The target was TusB, a sulfurtransferase complex subunit from Buchnera aphidicola: MLHILSNSPFKIDISVMFNMLSSQDGLIALQDGVLIALNNNFFISDLIKYSKNIYVLQEDVLIRGISDNISSKIKLINYCEFVTLTEKYNKFINW

The starting design was an 82-residue minibinder: SREELEKVEEEIKAQAAKIVDLLDDLRKEAKKVKKKVKKDDDEDSEEAKKARRIMRRMKNVRWILPLMARRLEYLRRLIAAA

This is the structural model for those sequences.
């Protein structure tokens, strides 16, 4: 299952997402969801604990001007790579 | 800054052009596979599996392109305000 986080992790009950995330799942953050990847928050350690397939959309990071603040443990991907990522999963869930 | 936002706009446009080309290629491939997968109806055949992969890829491209278009519209408003 691919989890698509488009809402800010500060505006939703993010613990629900973490409870549903398994090691086989992927997560891509886009739009306001890219805030989950900021170095200065505790979401990063929880994310890495649950899954190795954690991605952030590069274009949304650039639009927000936060490139320097993104954790180095998170993979940045562009829209073309996002298309390729969706091919690895049969089911998607939006947050 | 305005210049940074304009650079991001150009990057999204370039990515969208590549994804449109991919969609065009997938449409051509879908036509070829549709002609091969006729009355056989074997869901486990290699032709049927290929057809399902192509349809899934087209679905994902069709979903992501409108997302990019909305992101471009948002970005253009930010540039106009800068």
């Amino acid at each position: 299952m691919l989890h698509i986080l488009s809402n800010s992790p500060f505006k939703i009950d993010i613990s629900v997402m973490f409870n549903m995330l398994s090691s086989q799942d992927g997560l891509i953050a886009l739009q306001d969801g890219v805030l989950i990847a900021l170095n200065n928050n505790f979401f990063i350690s929880d994310l890495i604990k649950y899954s190795k397939n954690i991605y952030v959309l590069q274009e949304d990071v650039l639009i927000r001007g936060i490139s320097d603040n993104i954790s180095s443990k998170i993979k940045l991907i562009n829209y073309c790579e996002f298309v390729t990522l969706t091919e690895k999963y049969n089911k998607f869930i939006n947050w | 800054s305005r210049e940074e936002l304009e650079k991001v706009e150009e990057e999204i446009k370039a990515q969208a052009a590549k994804i449109v080309d991919l969609l065009d290629d997938l449409r051509k491939e879908a036509k070829k596979v549709k002609k091969k997968v006729k009355k056989d109806d074997d869901e486990d055949s290699e032709e049927a599996k290929k057809a399902r992969r192509i349809m899934r890829r087209m679905k994902n491209v069709r979903w992501i392109l409108p997302l990019m278009a909305r992101r471009l519209e948002y970005l253009r408003r930010l540039i106009a305000a800068a």

The binder laid two helices across a largely hydrophobic site. The target's Tyr79, Cys80, Phe82 and Val83 formed the middle, with Glu59, Asp60, Leu62 and Ile63 on one side and Ile4, Thr86 and Glu87 on the other. All structures and binding changes here came from a model's predictions, not from measurements. Each variant was built on the best design so far, the parent, and compared with it.

## Variant 1: I64L

Ile64, on the binder's second helix, rested against the target's Phe82 and Val83. Swapping it for its isomer leucine was predicted to be strongly deleterious. The model could no longer place the binder reliably, which suggests that the fit depended on isoleucine's shape, branched close to the backbone.

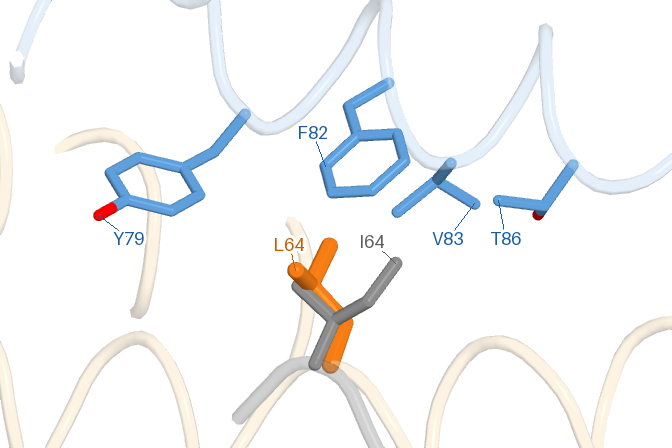
The I64L swap, with the old side chain in gray, the new one in orange, and target residues Tyr79, Phe82, Val83 and Thr86 in blue. Here and below, any dashes link polar atoms that lie close in one sampled model; a bond that most other predictions lack is treated as absent in the text.

## Variant 2: N60D, L67K, M68A, R71L

On the second helix, Asn60 hydrogen-bonded to target Thr86, Leu67 grazed the site, Met68 leaned on target Tyr79, and Arg71 formed a salt bridge with target Asp60. With all four swapped, predicted affinity fell sharply. No dependable pose emerged. New charges near a hydrophobic surface may have hurt, but no single swap could be blamed.

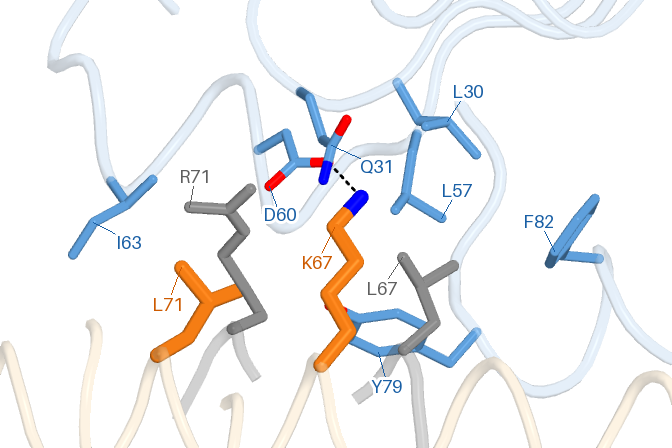
R71L and L67K near target Leu30, Asp60, Ile63 and Tyr79.

## Variant 3: A51Y

Ala51, on the second helix, had no lasting contact with the target. Tyrosine there was predicted to be neutral, and the parent stayed. The ring found no steady partner either, probably because it lay too far from the interface.

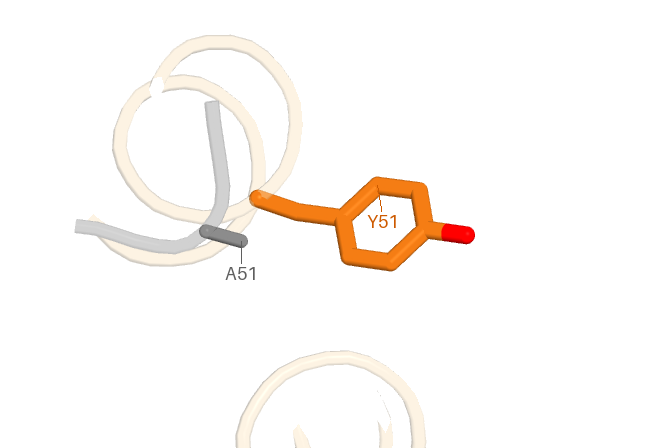
A51Y, with no target residue close enough to draw.

## Variant 4: I19Y, R57Y, L67W, M68V

Ile19, on the first helix, nestled against target Tyr79, Cys80 and Val83. On the second, Arg57 paired with target Glu87, while Leu67 and Met68 lay by target Tyr79. The variant ranked far worse, and its placement was uncertain. Three new aromatic side chains may have crowded the interface, and tyrosine could not supply the salt bridge.

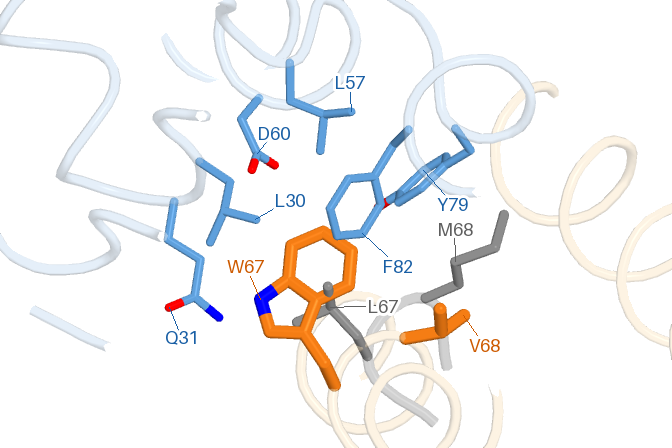
L67W and M68V beside target Leu30, Gln31, Tyr79 and Phe82.

## Variant 5: Q15L, L67F, R71K

Gln15, on the first helix, lay against target Asn78 and hydrogen-bonded to the backbone of target Cys80. Binder Leu67 made only glancing contacts, and Arg71 reached target Asp60 and Ile63. Together the swaps were predicted to diminish binding greatly. Leucine cannot make glutamine's side-chain hydrogen bond, but without a trustworthy pose that remained just one possible cause.

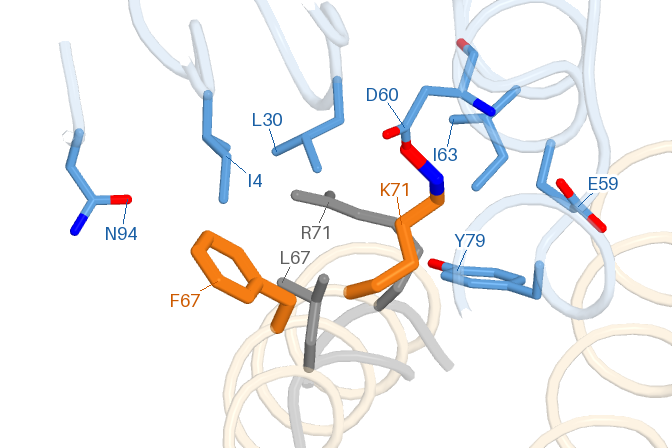
R71K and L67F with target Leu30, Asp60, Ile63 and Tyr79.

## Variant 6: I64M

Flexible methionine replaced the binder's Ile64 over target Phe82 and Val83. Predicted affinity dropped steeply, and the model settled on no clear arrangement. With two similarly sized replacements faring badly, hydrophobicity alone seemed insufficient here.

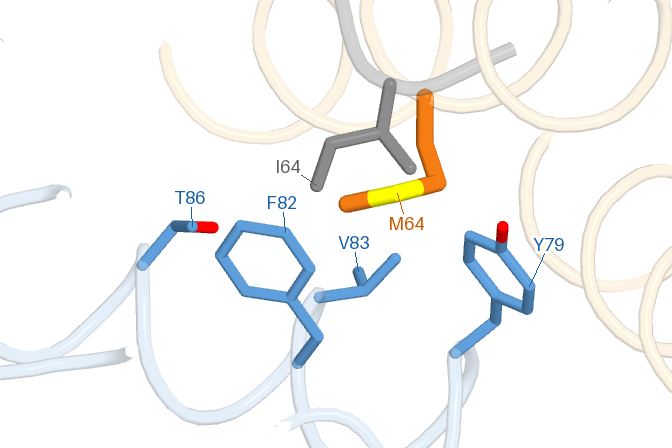
I64M facing target Tyr79, Phe82, Val83 and Thr86.

## Variant 7: R71D

This swap reversed the charge of binder Arg71, which touched target Ile63 and formed the salt bridge with target Asp60. It was predicted to be strongly beneficial, and the variant became the parent.

Asp71 kept the Ile63 contact and hydrogen-bonded to target Tyr79, despite sitting near the like charge of Asp60. That tyrosine also gained packing from binder Ile64 and a hydrogen bond from the backbone of binder Leu67, though it lost touch with binder Ile12. The shorter side chain plausibly let the second helix settle around the ring, outweighing the repulsion.

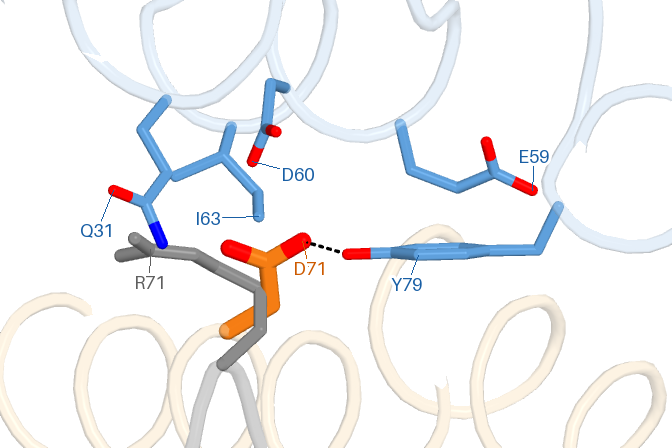
R71D among target Gln31, Glu59, Asp60, Ile63 and Tyr79.

## Variant 8: Q15I

Isoleucine replaced binder Gln15, which touched target Asn78 and bonded to the backbone of target Cys80. The variant ranked worse. Ile15 packed against target Tyr79 and Cys80 but made no hydrogen bond, and binder Ile19 lost its own contact with Cys80. Extra hydrophobic surface apparently did not make up for the amide.

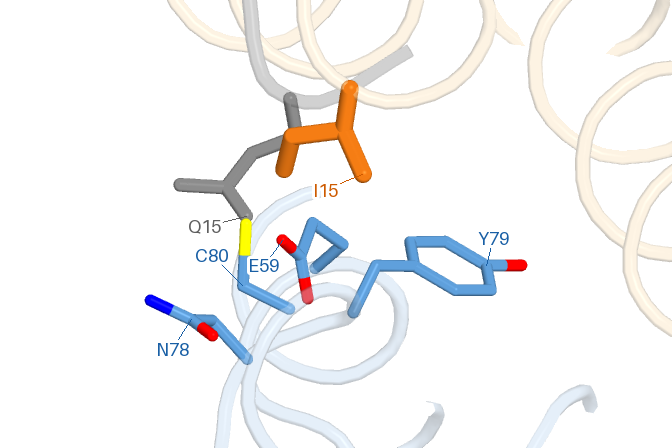
Q15I next to target Glu59, Asn78, Tyr79 and Cys80.

## Variant 9: R27E, K39G, Y74L, L75V

The binder's Arg27, on the first helix, and Lys39, in the loop, had no steady target partners. Tyr74 and Leu75, on the second helix, both pressed on target Ile63. Predicted affinity rose, and all four swaps were carried forward.

Leu74 still met Ile63, Val75 only brushed it, and Glu27 and Gly39 stayed out of the interface. Binder Leu67 gained packing on target Tyr79, while some other contacts lapsed. These changes did not clearly explain the improvement.

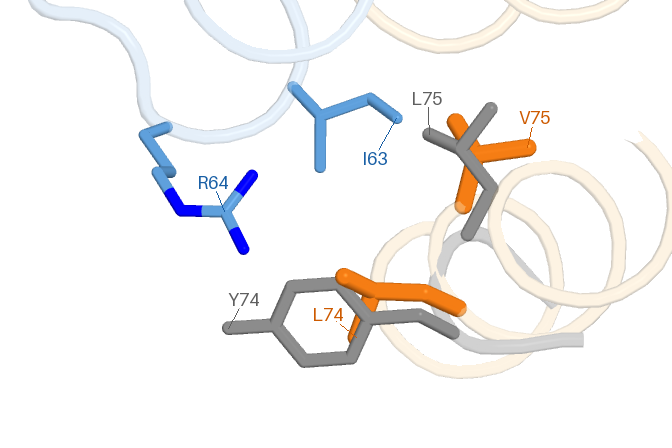
Y74L and L75V by target Ile63 and Arg64.

## Variant 10: K18E, R70E, L74A, V75I

The binder's Lys18 lay on target Cys80, its Arg70 hydrogen-bonded to target Gln31, and its Leu74 and Val75 sat by target Ile63. The combination ranked about level with the parent and was not kept. Both glutamates preserved the old contacts, hinting that neither needed a positive charge. Ala74 let go of Ile63 as Ile75 took hold, perhaps an even trade.

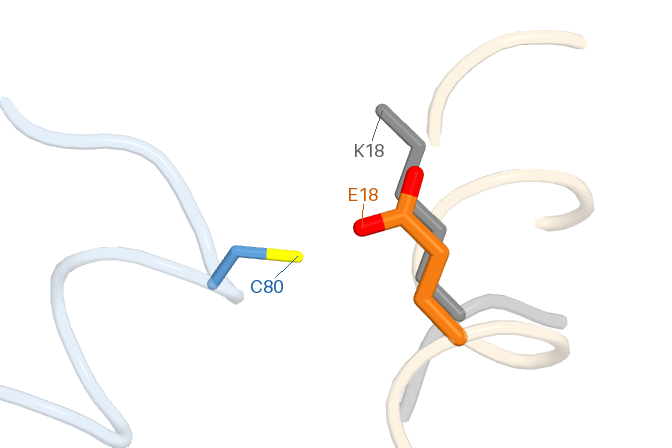
K18E alongside target Cys80.

## Variant 11: V8I, W63M, M68W, V75M

In the parent, Val8 touched target Leu62, Trp63 covered target Ile4 and Phe82, Met68 met target Tyr79, and Val75 skimmed target Ile63. The swaps were predicted to be highly deleterious.

Ile8, Trp68 and Met75 all reached the same partners, while Met63 kept only Ile4. Binder Gln15 and Ile19 both lost their packing on target Cys80. Added bulk, perhaps from Trp68, may have shifted the first helix.

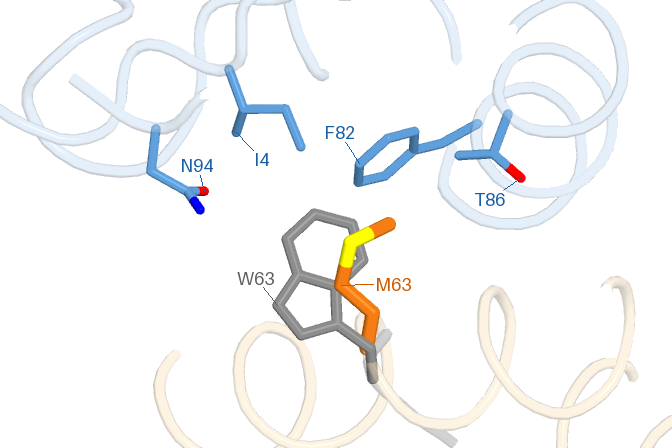
W63M near target Ile4, Phe82, Thr86 and Asn94.

## Variant 12: L5R, I12N, D71F

On the first helix, Leu5 just reached target Ile63 and Ile12 rested on target Glu59. On the second, Asp71 held its hydrogen bond to target Tyr79. Predicted affinity plunged, leaving no credible pose. Phenylalanine cannot form that bond, though making the first helix more polar could also have mattered.

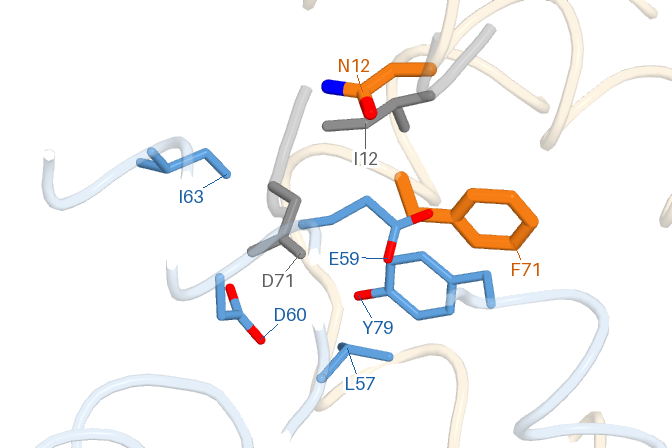
D71F and I12N, laid onto the parent's pose, with target Glu59, Asp60, Ile63 and Tyr79.

## Variant 13: I12K, R70N, D71Y

The binder's Ile12, Arg70 and Asp71 contacted the target's Glu59, Gln31 and Tyr79, respectively. With all three replaced, the design ranked far worse and could not be positioned with confidence. A large ring may fit poorly at binder position 71, but both variants testing one also removed Ile12, so the causes stayed entangled.

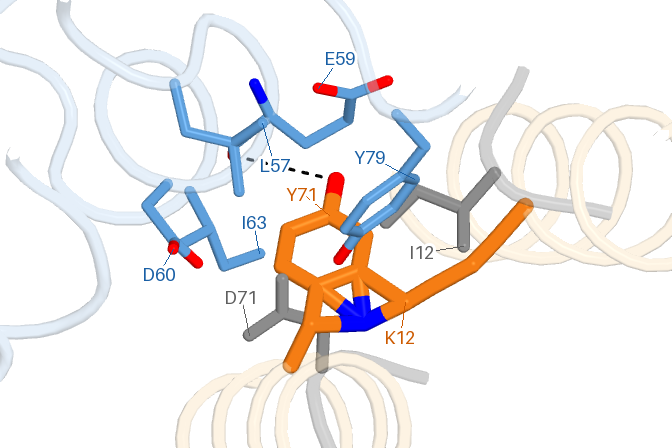
D71Y and I12K around target Leu57, Glu59, Asp60, Ile63 and Tyr79.

## Variant 14: E11S, L22Y, W63M

On the first helix, Glu11 sat near the like-charged target Glu59, and Leu22 scarcely reached target Val83. Binder Trp63 lay over target Ile4 and Phe82. The swaps were predicted to boost binding, and this variant became the parent.

Ser11 made no steady contact, Tyr22 packed against Val83 and hydrogen-bonded to target Glu87, and Met63 touched target Ile4 and Phe92. Binder Gln15 added hydrogen bonds to target Glu59 and the backbone of target Tyr79. Less repulsion and more polar contacts were likely contributors. W63M had also appeared in a much worse variant, so its own effect remained unknown.

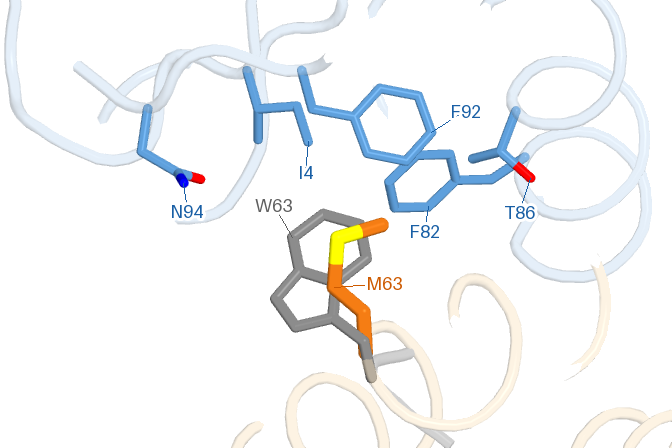
W63M with target Ile4, Phe82, Thr86 and Phe92.

## Variant 15: Q15T, I19E, R57E, L78Y

The binder's Gln15 and Ile19 gripped the region around target Cys80, its Arg57 paired with target Glu87, and its Leu78 lightly touched target Ile63. Predicted affinity fell a long way.

Thr15 touched target Tyr79 without glutamine's hydrogen bonds, Glu19 kept only target Val83, and Glu57 had no steady partner. Binder Tyr22 lost its contacts too. Tyr78 did pack on Ile63, but presumably could not offset so many losses.

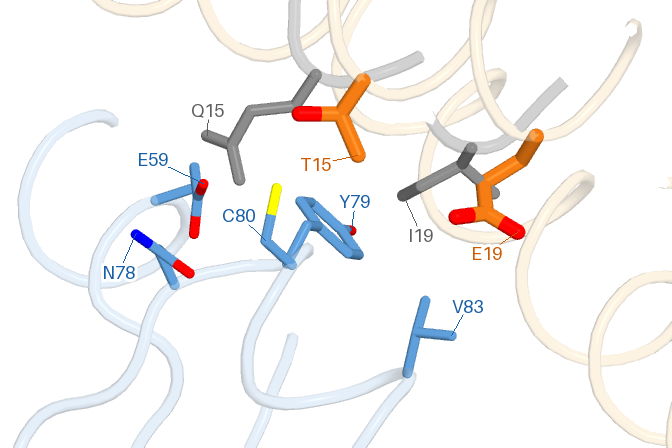
Q15T and I19E opposite target Glu59, Asn78, Tyr79, Cys80 and Val83.

## Variant 16: V8D, L67I, L78A

Binder Val8 sat against target Leu62 and Ile63, the backbone of binder Leu67 bonded to target Tyr79, and binder Leu78 grazed target Ile63. The set was predicted to be deleterious. Asp8 hardly reached Leu62, Ile67 met target Leu30 but lacked the backbone bond, and Ala78 made no steady contact. The salt bridge from binder Arg57 also disappeared. Putting a charge against a hydrophobic patch may have been part of the cost.

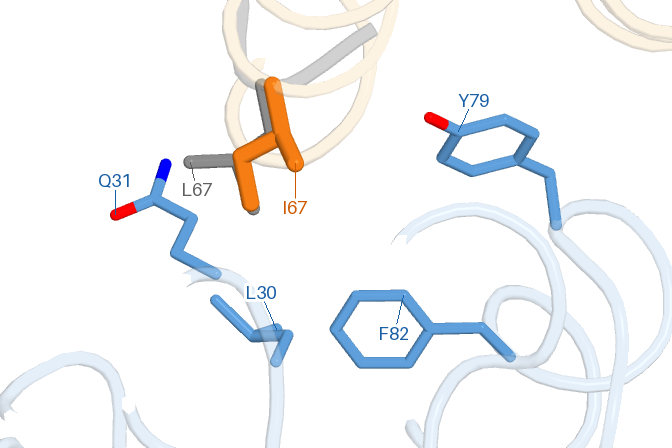
L67I amid target Leu30, Gln31, Tyr79 and Phe82.

## The resulting design

The best design was variant 14, which carried E11S, L22Y, R27E, K39G, W63M, R71D, Y74L and L75V. It ranked far better than the start and had a confidently predicted interface.

Its sequence was: SREELEKVEESIKAQAAKIVDYLDDLEKEAKKVKKKVKGDDDEDSEEAKKARRIMRRMKNVRMILPLMARDLELVRRLIAAA

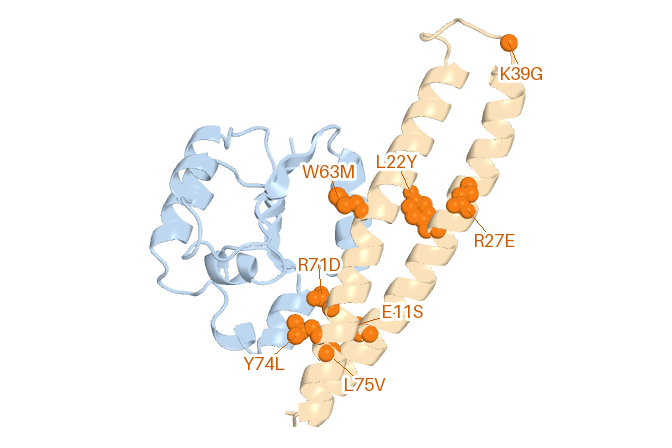
The whole final complex, with the target in pale blue, the binder in pale orange, and side chains that differ from the start as orange spheres.

## What this target wants

The predictions favored a binder fitted closely around target Tyr79. On the second helix, that meant isoleucine at 64, with Leu67 and Met68 nearby, and a short hydrogen-bonding aspartate at 71, the only swap predicted to help on its own. On the first helix, they favored glutamine at 15 to bond with the target's backbone.

Other preferences were less certain because the swaps came in groups. The best design used hydrophobic side chains at binder positions 8, 74 and 75 to cover target Ile63, at 19 for target Cys80 and Val83, and at 63 for target Ile4 and Phe92. Its Tyr22 and Arg57 engaged target Glu87, its Asn60 bonded to target Thr86, and its position 11 was uncharged.

The predictions argued against leucine or methionine at binder position 64 and against trading Gln15 for a hydrophobic residue. More tentatively, they disfavored aromatic rings at binder positions 67, 68 and 71, and acidic side chains at 8, 19 and 57.